Mutating a nanobody against a DUF3168 protein

The target is a DUF3168 domain-containing protein from Eggerthellaceae, possibly one domain of a longer chain.

Target sequence: MDARELRRLLLETGMEVHYGHFTGDHPMPYLTYREVGTRDMSADNRALVRTRRWDIDLYTRGKQPEASAKVEALLDAHGIRFSATEYEAADGAFLQTVYEVRLMA

Starting nanobody sequence: QVQLVESGGGLVQAGGSLRLSCAVSGRTLDDYDVGWFRQAPGKEREFVATIQWGLGDTLYADSVKGRFTISRDTAKNMVFLQMNSLKIEDTALYYCAVIRGIAIRGGKVTVSYVYWGQGTQVTVSS

Predicted structure:
Amino acid sequence: MDARELRRLLLETGMEVHYGHFTGDHPMPYLTYREVGTRDMSADNRALVRTRRWDIDLYTRGKQPEASAKVEALLDAHGIRFSATEYEAADGAFLQTVYEVRLMA
Amino acid sequence: QVQLVESGGGLVQAGGSLRLSCAVSGRTLDDYDVGWFRQAPGKEREFVATIQWGLGDTLYADSVKGRFTISRDTAKNMVFLQMNSLKIEDTALYYCAVIRGIAIRGGKVTVSYVYWGQGTQVTVSS
């Protein structure tokens, strides 16, 4: 799955979707996605399996279980395993839920 | 345990340059942004610049675009801020930070952060 395919998938949630850093004030909830690294498995100095590490960030005003459920149901429906961690903005302006995923290249 | 040590601050005349450094220890940074914030006396801490550790994407506050450059040395686990064409308004305590999320709310860049440094003073004189 590449970045265009991931973006198409996330748009099914009905939220705005933005790659990487963003420059605008966006209505919450919204999603961002960015690649954070590539991990390969190799034999004989060649990659056997290539995975890409992605963060899918959900930004909400406070805790919004319905928004989280949409993202998680979408990932589950496509067999994408994830781990989730919540981070709160220092001034309480947003809650960030980070879904860490590994996708085959 | 994570430690951030800033250095390179000092006194400089307007129009001059300084280079700040931040050494990060105790954590791999691949999942984080590392950045610089500043706080002038009597003002709120404000965003200056970040760099995504893994892929090197950068973000700058409008007030510093074209004058400041953020960079990283992944081998040394260090982040740098090259500050050119310094103005009196750039006088502040500059903090290094390891950051997880960045959002704009009400026209202001706000972050979720994981760790802050102690800061290094930059003073720009006329």
């Amino acid at each position: 799955m590449d970045a265009r395919e991931l973006r198409r998938l996330l748009l099914e949630t009905g939220m705005e979707v933005h790659y990487g850093h963003f420059t605008g004030d966006h209505p919450m909830p919204y999603l961002t996605y960015r690649e954070v690294g590539t991990r390969d498995m190799s034999a004989d100095n060649r990659a056997l399996v290539r995975t890409r590490r992605w963060d899918i960030d959900l930004y909400t005003r406070g805790k919004q279980p319905e928004a989280s459920a949409k993202v998680e149901a979408l990932l589950d429906a496509h067999g994408i395993r994830f781990s989730a961690t919540e981070y709160e903005a220092a001034d309480g302006a947003f809650l960030q839920t980070v879904y860490e995923v590994r996708l085959m290249a | 345990q994570v430690q951030l040590v800033e250095s390179g601050g000092g006194l400089v005349q307007a129009g001059g340059s300084l280079r700040l450094s931040c050494a990060v220890s105790g954590r791999t940074l691949d999942d984080y942004d590392v950045g610089w914030f500043r706080q002038a006396p009597g003002k709120e801490r404000e965003f200056v610049a970040t760099i995504q550790w893994g892929l090197g994407d950068t973000l700058y506050a409008d007030s510093v675009k074209g004058r400041f450059t953020i960079s990283r040395d992944t081998a040394k686990n260090m982040v740098f801020l090259q500050m050119n064409s310094l103005k009196i308004e750039d006088t502040a305590l500059y903090y290094c930070a390891v950051i997880r999320g960045i959002a704009i709310r009400g026209g202001k860049v706000t972050v979720s952060y994981v760790y802050w440094g102690q800061g290094t003073q930059v003073t720009v004189s006329s």

The site spans several strands and neighbouring loops, mixing charged residues (R34, R53, D55, E100) with aromatic ones (Y59, Y87, F94). All structures and binding changes described here are computational predictions, not observations. Numbering is sequential along each chain and follows no antibody scheme. Each mutant alters the binder and is compared with the reference, the best design up to that point.

(1) R105→V replaces a CDR3 arginine that forms a salt bridge with target D25 and rests on M28 and A93, but also lies near the positive R61. Predicted affinity goes up, and this mutant becomes the reference. Valine keeps only the A93 contact, while binder L59 gains one with target F22. Relief of repulsion from R61 may outweigh the lost salt bridge.

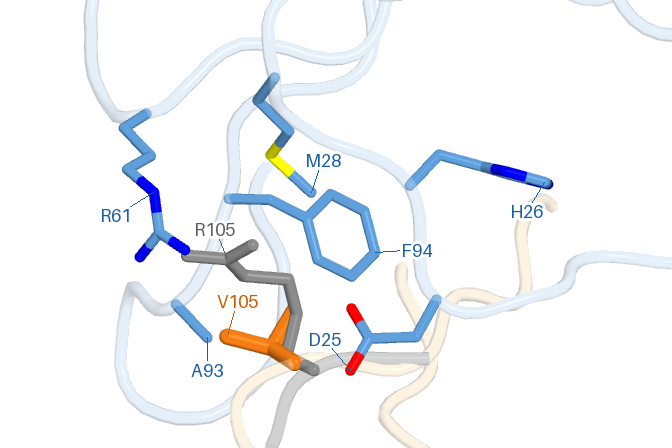
R105→V near target D25, R61 and A93; in close-ups the old side chain is gray, the new one orange and the target blue. The close-ups each come from a single predicted structure, whose polar contacts are dashed; a bond that most other predictions lack is treated as absent in the text.

(2) R100→Q changes a CDR3 arginine that pairs with target D55, hydrogen-bonds to Y87 and lies against Y87 and V98, close to the like-charged R34. Modelled engagement is reduced. The binder adopts a different pose, with glutamine at target H18 and F22. A neutral amide cannot form the salt bridge, which probably helps fix the original orientation.

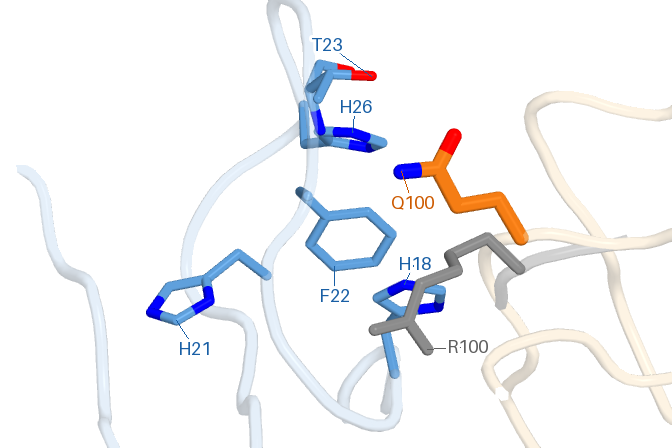
R100→Q with target H18, H21 and F22.

(3) S112→E alters a CDR3 serine that sits against target Y87 and F94 and hydrogen-bonds to Q96. The prediction places the mutant far below the reference, with no reliable pose. Glutamate is probably too long, and too costly to strip of water, for this space between aromatic rings.

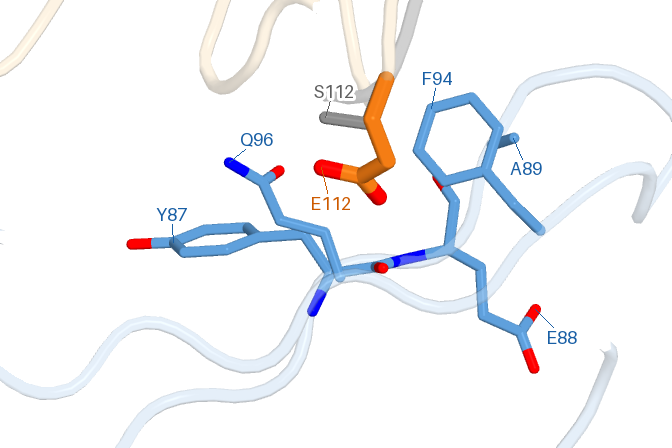
S112→E with target Y87, F94 and Q96.

(4) G54→S, R100→L and G101→D are combined. G54, in CDR2, has no stable contact, R100 pairs with target D55, and G101 grazes Y59 and Q96. The computed hold on the target is much weaker, and no convincing pose emerges. Losing the arginine's charge is a plausible cause, but the effects cannot be separated.

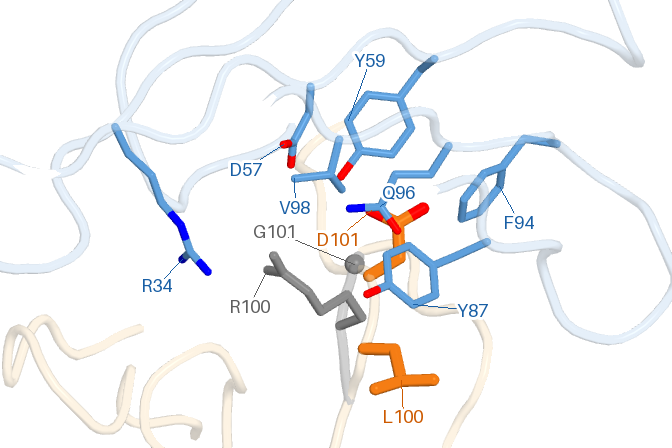
R100→L and G101→D with target Y59, Y87 and Q96.

(5) R100→W, I102→Q and T110→Q all fall in CDR3. Besides the arginine at target D55, they replace an isoleucine that skims H21 and Y59 and a threonine resting on F94. Predicted affinity drops sharply, and the pose is uncertain. Tryptophan cannot supply a salt bridge either, though the two polar substitutions may also contribute.

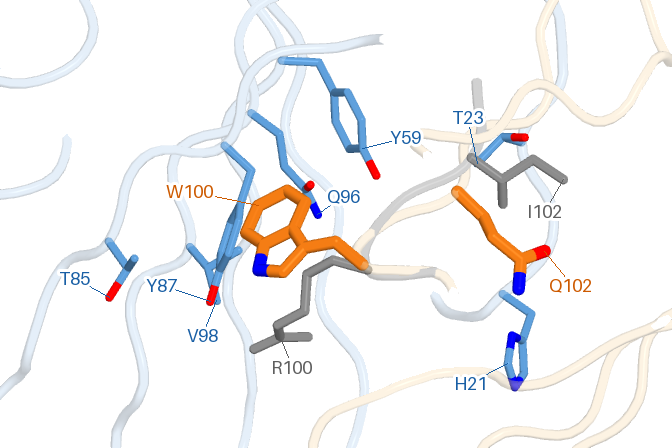
R100→W and I102→Q with target H21, Y59 and Y87.

(6) L55→I rearranges a CDR2 side chain lying on target E35 and V36. Predicted engagement falls below that of the reference. The pose shifts, taking isoleucine to target A3, R4 and R7. Since size and hydrophobicity are conserved, branching next to the backbone may be what fits poorly.

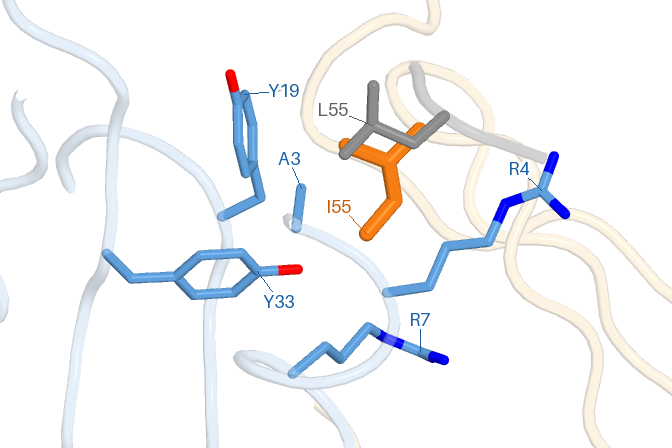
L55→I with target A3, R4 and R7.

(7) D30→E, A103→L and I104→V each keep their chemical class. D30, in CDR1, brushes target V36; in CDR3, A103 sits against target Y59 and F94, and I104 against G24 and D25. The mutant is computed to lie far below the reference and has no dependable pose. Crowding at position 103 is one possibility, which this combination cannot establish.

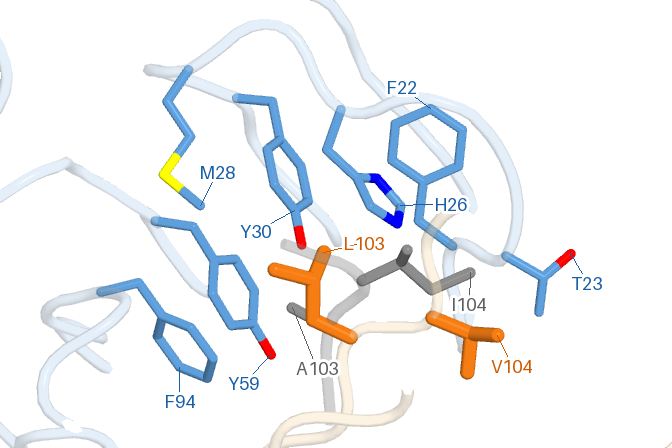
A103→L and I104→V with target T23, Y59 and F94.

(8) L55→M revisits the leucine on target E35 and V36. The predicted hold is about the same, so the reference stays. Methionine retains the E35 contact. Like leucine, it is unbranched beside the backbone, which may be why it is tolerated where isoleucine is not.

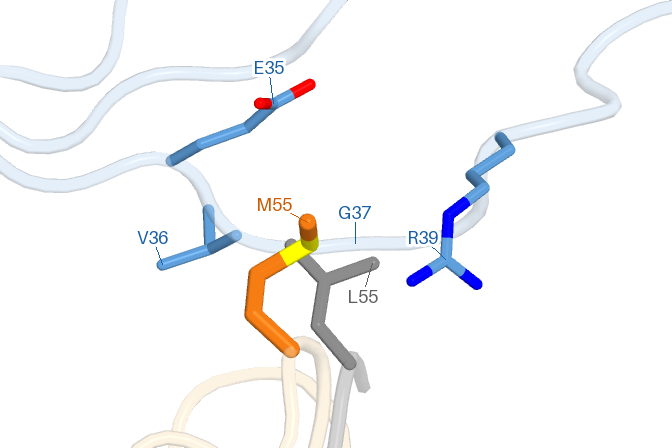
L55→M with target E35 and V36.

(9) R100→Q, I104→V and G107→R change the partner of target D55, the isoleucine on G24 and D25, and a CDR3 glycine just reaching D25. Predicted affinity goes down. In a different pose, Q100 meets target H18, F22 and T23, V104 meets L11, and R107 finds no steady partner. The resemblance to mutant 2 suggests that an arginine at 107 does not replace the one at 100.

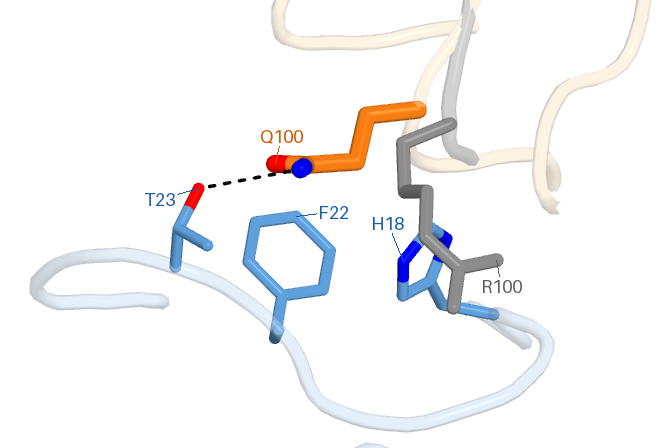
R100→Q with target H18, F22 and T23.

(10) A103→L alone enlarges the side chain facing target Y59 and F94. Modelled engagement is greatly reduced, and no trustworthy pose remains. This mutation could therefore account for mutant 7 by itself. The two rings apparently leave room for a methyl group but not for leucine.

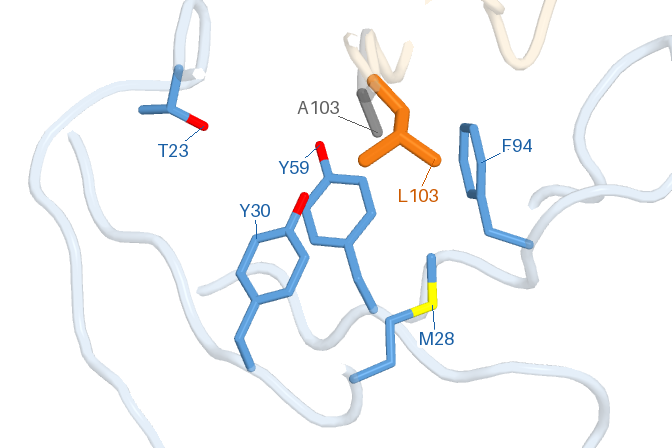
A103→L with target Y30, Y59 and F94.

(11) G54→S, I102→F and I104→Y replace a glycine with no lasting contact, an isoleucine at the margin of target H21 and Y59, and another on G24 and D25. The prediction puts this mutant above the reference, and all three mutations are carried forward. S54 touches target V36, F102 lies on H21 with a backbone hydrogen bond to Y59, and Y104 covers F22 through D25. The backbones of binder G106 and G107 also bond to D25. Broader coverage of this target loop plausibly helps, although no single mutation can be credited.

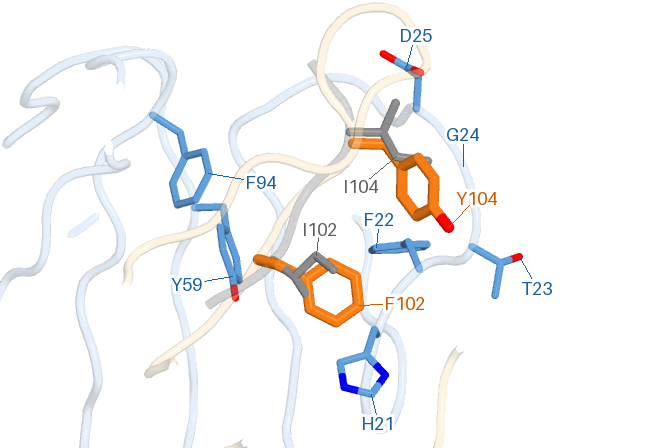
I102→F and I104→Y with target H21, F22, T23, G24 and D25.

(12) D57→V removes a CDR2 charge that only grazes target Y19. The binder's computed hold is weaker. Valine makes no stable contact; elsewhere, the S54 contact with target V36 and the G106 bond to D25 disappear while other contacts form. The local contacts do not explain the decline.

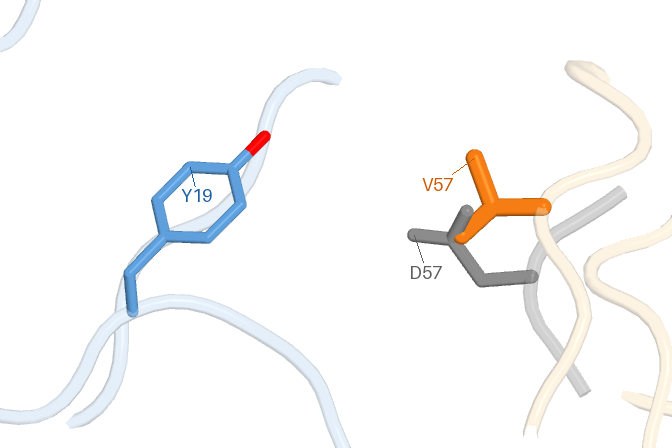
D57→V with target Y19.

(13) S54→V, F102→I and Y104→I change the residues on target V36, on H21 and Y59, and on F22 through D25, respectively. Predicted affinity falls steeply. The pose shifts, placing V54 at target Y19, I102 at V17 and I104 at L11, and CDR2 loses its contacts with E35. Both isoleucines occur in earlier references, so the new valine may matter as well as the missing rings.

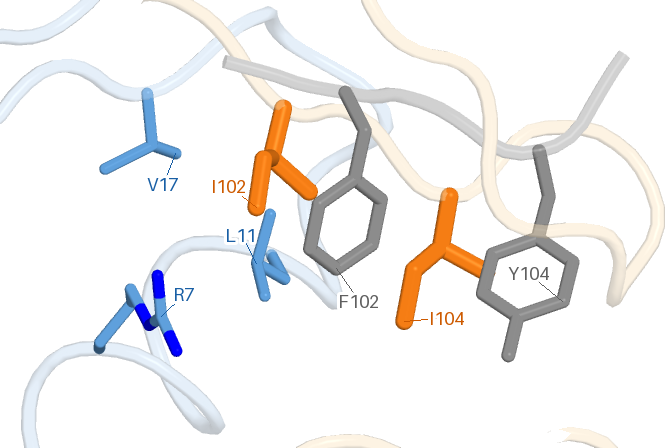
F102→I and Y104→I with target R7, L11 and V17.

(14) L59→K, F102→P and S112→A replace a CDR2 leucine scarcely touching target T23, the phenylalanine on H21, and the serine that lies on F94 and bonds to Q96. Predicted engagement is far lower. K59 reaches target F22, P102 touches H21 and F22, and A112 rests on Y87 and F94. However, hydrogen bonds to target Y59, Q96 and D25 are gone. Proline lacks a backbone NH and alanine a hydroxyl, so together they may preserve packing at the cost of polar anchoring.

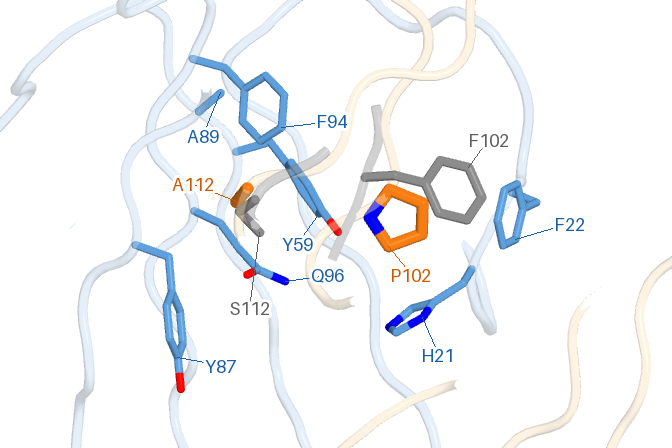
F102→P and S112→A with target H21, Y59 and Q96.

(15) R100→Q, F102→I and Y104→I remove the arginine, now paired with both target D55 and E100, and the rings covering H21 through D25. The mutant is modelled far below the reference. In a different pose, Q100 lies at target H18 and F22, I102 at V17 and I104 at L11. Every glutamine at position 100 has come with a changed pose, supporting an orienting role for arginine.

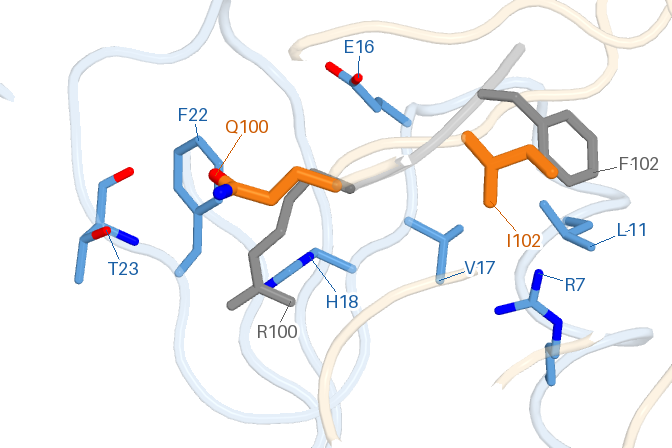
R100→Q and F102→I with target V17, H18 and F22.

(16) Y113→G strips the side chain from a CDR3 tyrosine that has no steady target contact in the reference. The predicted hold is stronger, and this mutant becomes the reference. Glycine only brushes target Y87 and E88, while binder D33 regains a hydrogen bond to H21. Less bulk or more flexibility may let CDR3 settle, but the contacts do not resolve this.

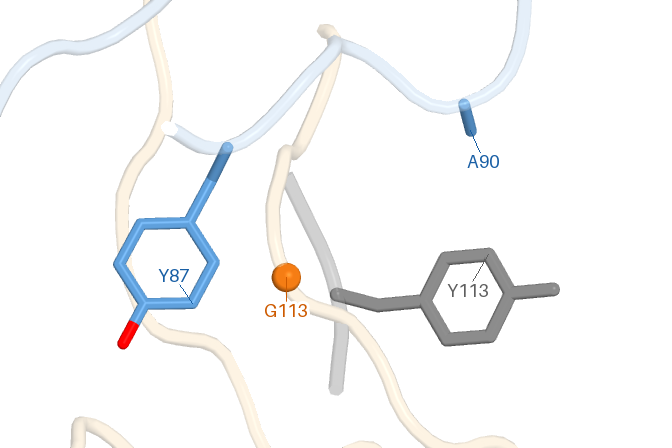
Y113→G with target Y87 and A90.

(17) Y104→H, V105→R and S112→W alter the tyrosine on target F22 through D25, the valine on A93 and F94, and the serine at Y87, F94 and Q96. Predicted affinity drops greatly, with no credible pose. Tryptophan probably overfills position 112, as glutamate may in mutant 3, but the smaller ring at 104 and the restored charge at 105 could share responsibility.

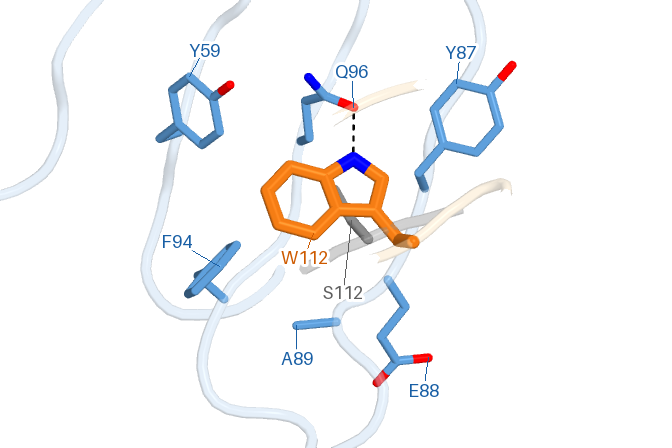
S112→W with target Y87, F94 and Q96.

The best design is mutant 16, which carries G54→S, I102→F, I104→Y, R105→V and Y113→G. It is predicted to bind far better than the starting nanobody, with a confidently modelled interface.

Final sequence: QVQLVESGGGLVQAGGSLRLSCAVSGRTLDDYDVGWFRQAPGKEREFVATIQWSLGDTLYADSVKGRFTISRDTAKNMVFLQMNSLKIEDTALYYCAVIRGFAYVGGKVTVSGVYWGQGTQVTVSS

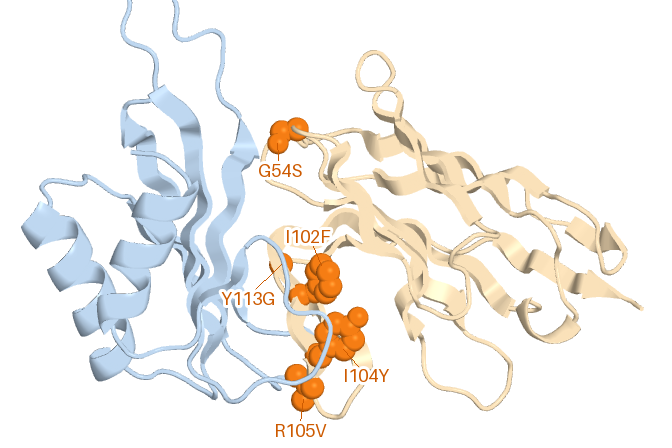
The final complex, with the target pale blue, the binder pale orange and side chains that differ from the start as orange spheres.

The predictions favor an interface carried mainly by CDR3. They call for arginine at binder position 100, facing target D55 and E100, and for small residues beside the target's aromatic rings: alanine at 103 against Y59 and F94, and serine at 112, bonding to Q96. Aromatic side chains at 102 and 104, covering target H21 through D25, are favored as a group with S54 on V36. Valine is preferred to arginine at 105, and glycine to tyrosine at 113.

In CDR2, position 55 accepts leucine or methionine against target E35, and aspartate is preferred to valine at 57. Binder D31 and D33 form salt bridges with target R53 and R34, though neither is tested by mutation. The changes to avoid, according to the predictions, are loss of the positive charge at 100, added bulk at 103 or 112, and branching next to the backbone at 55.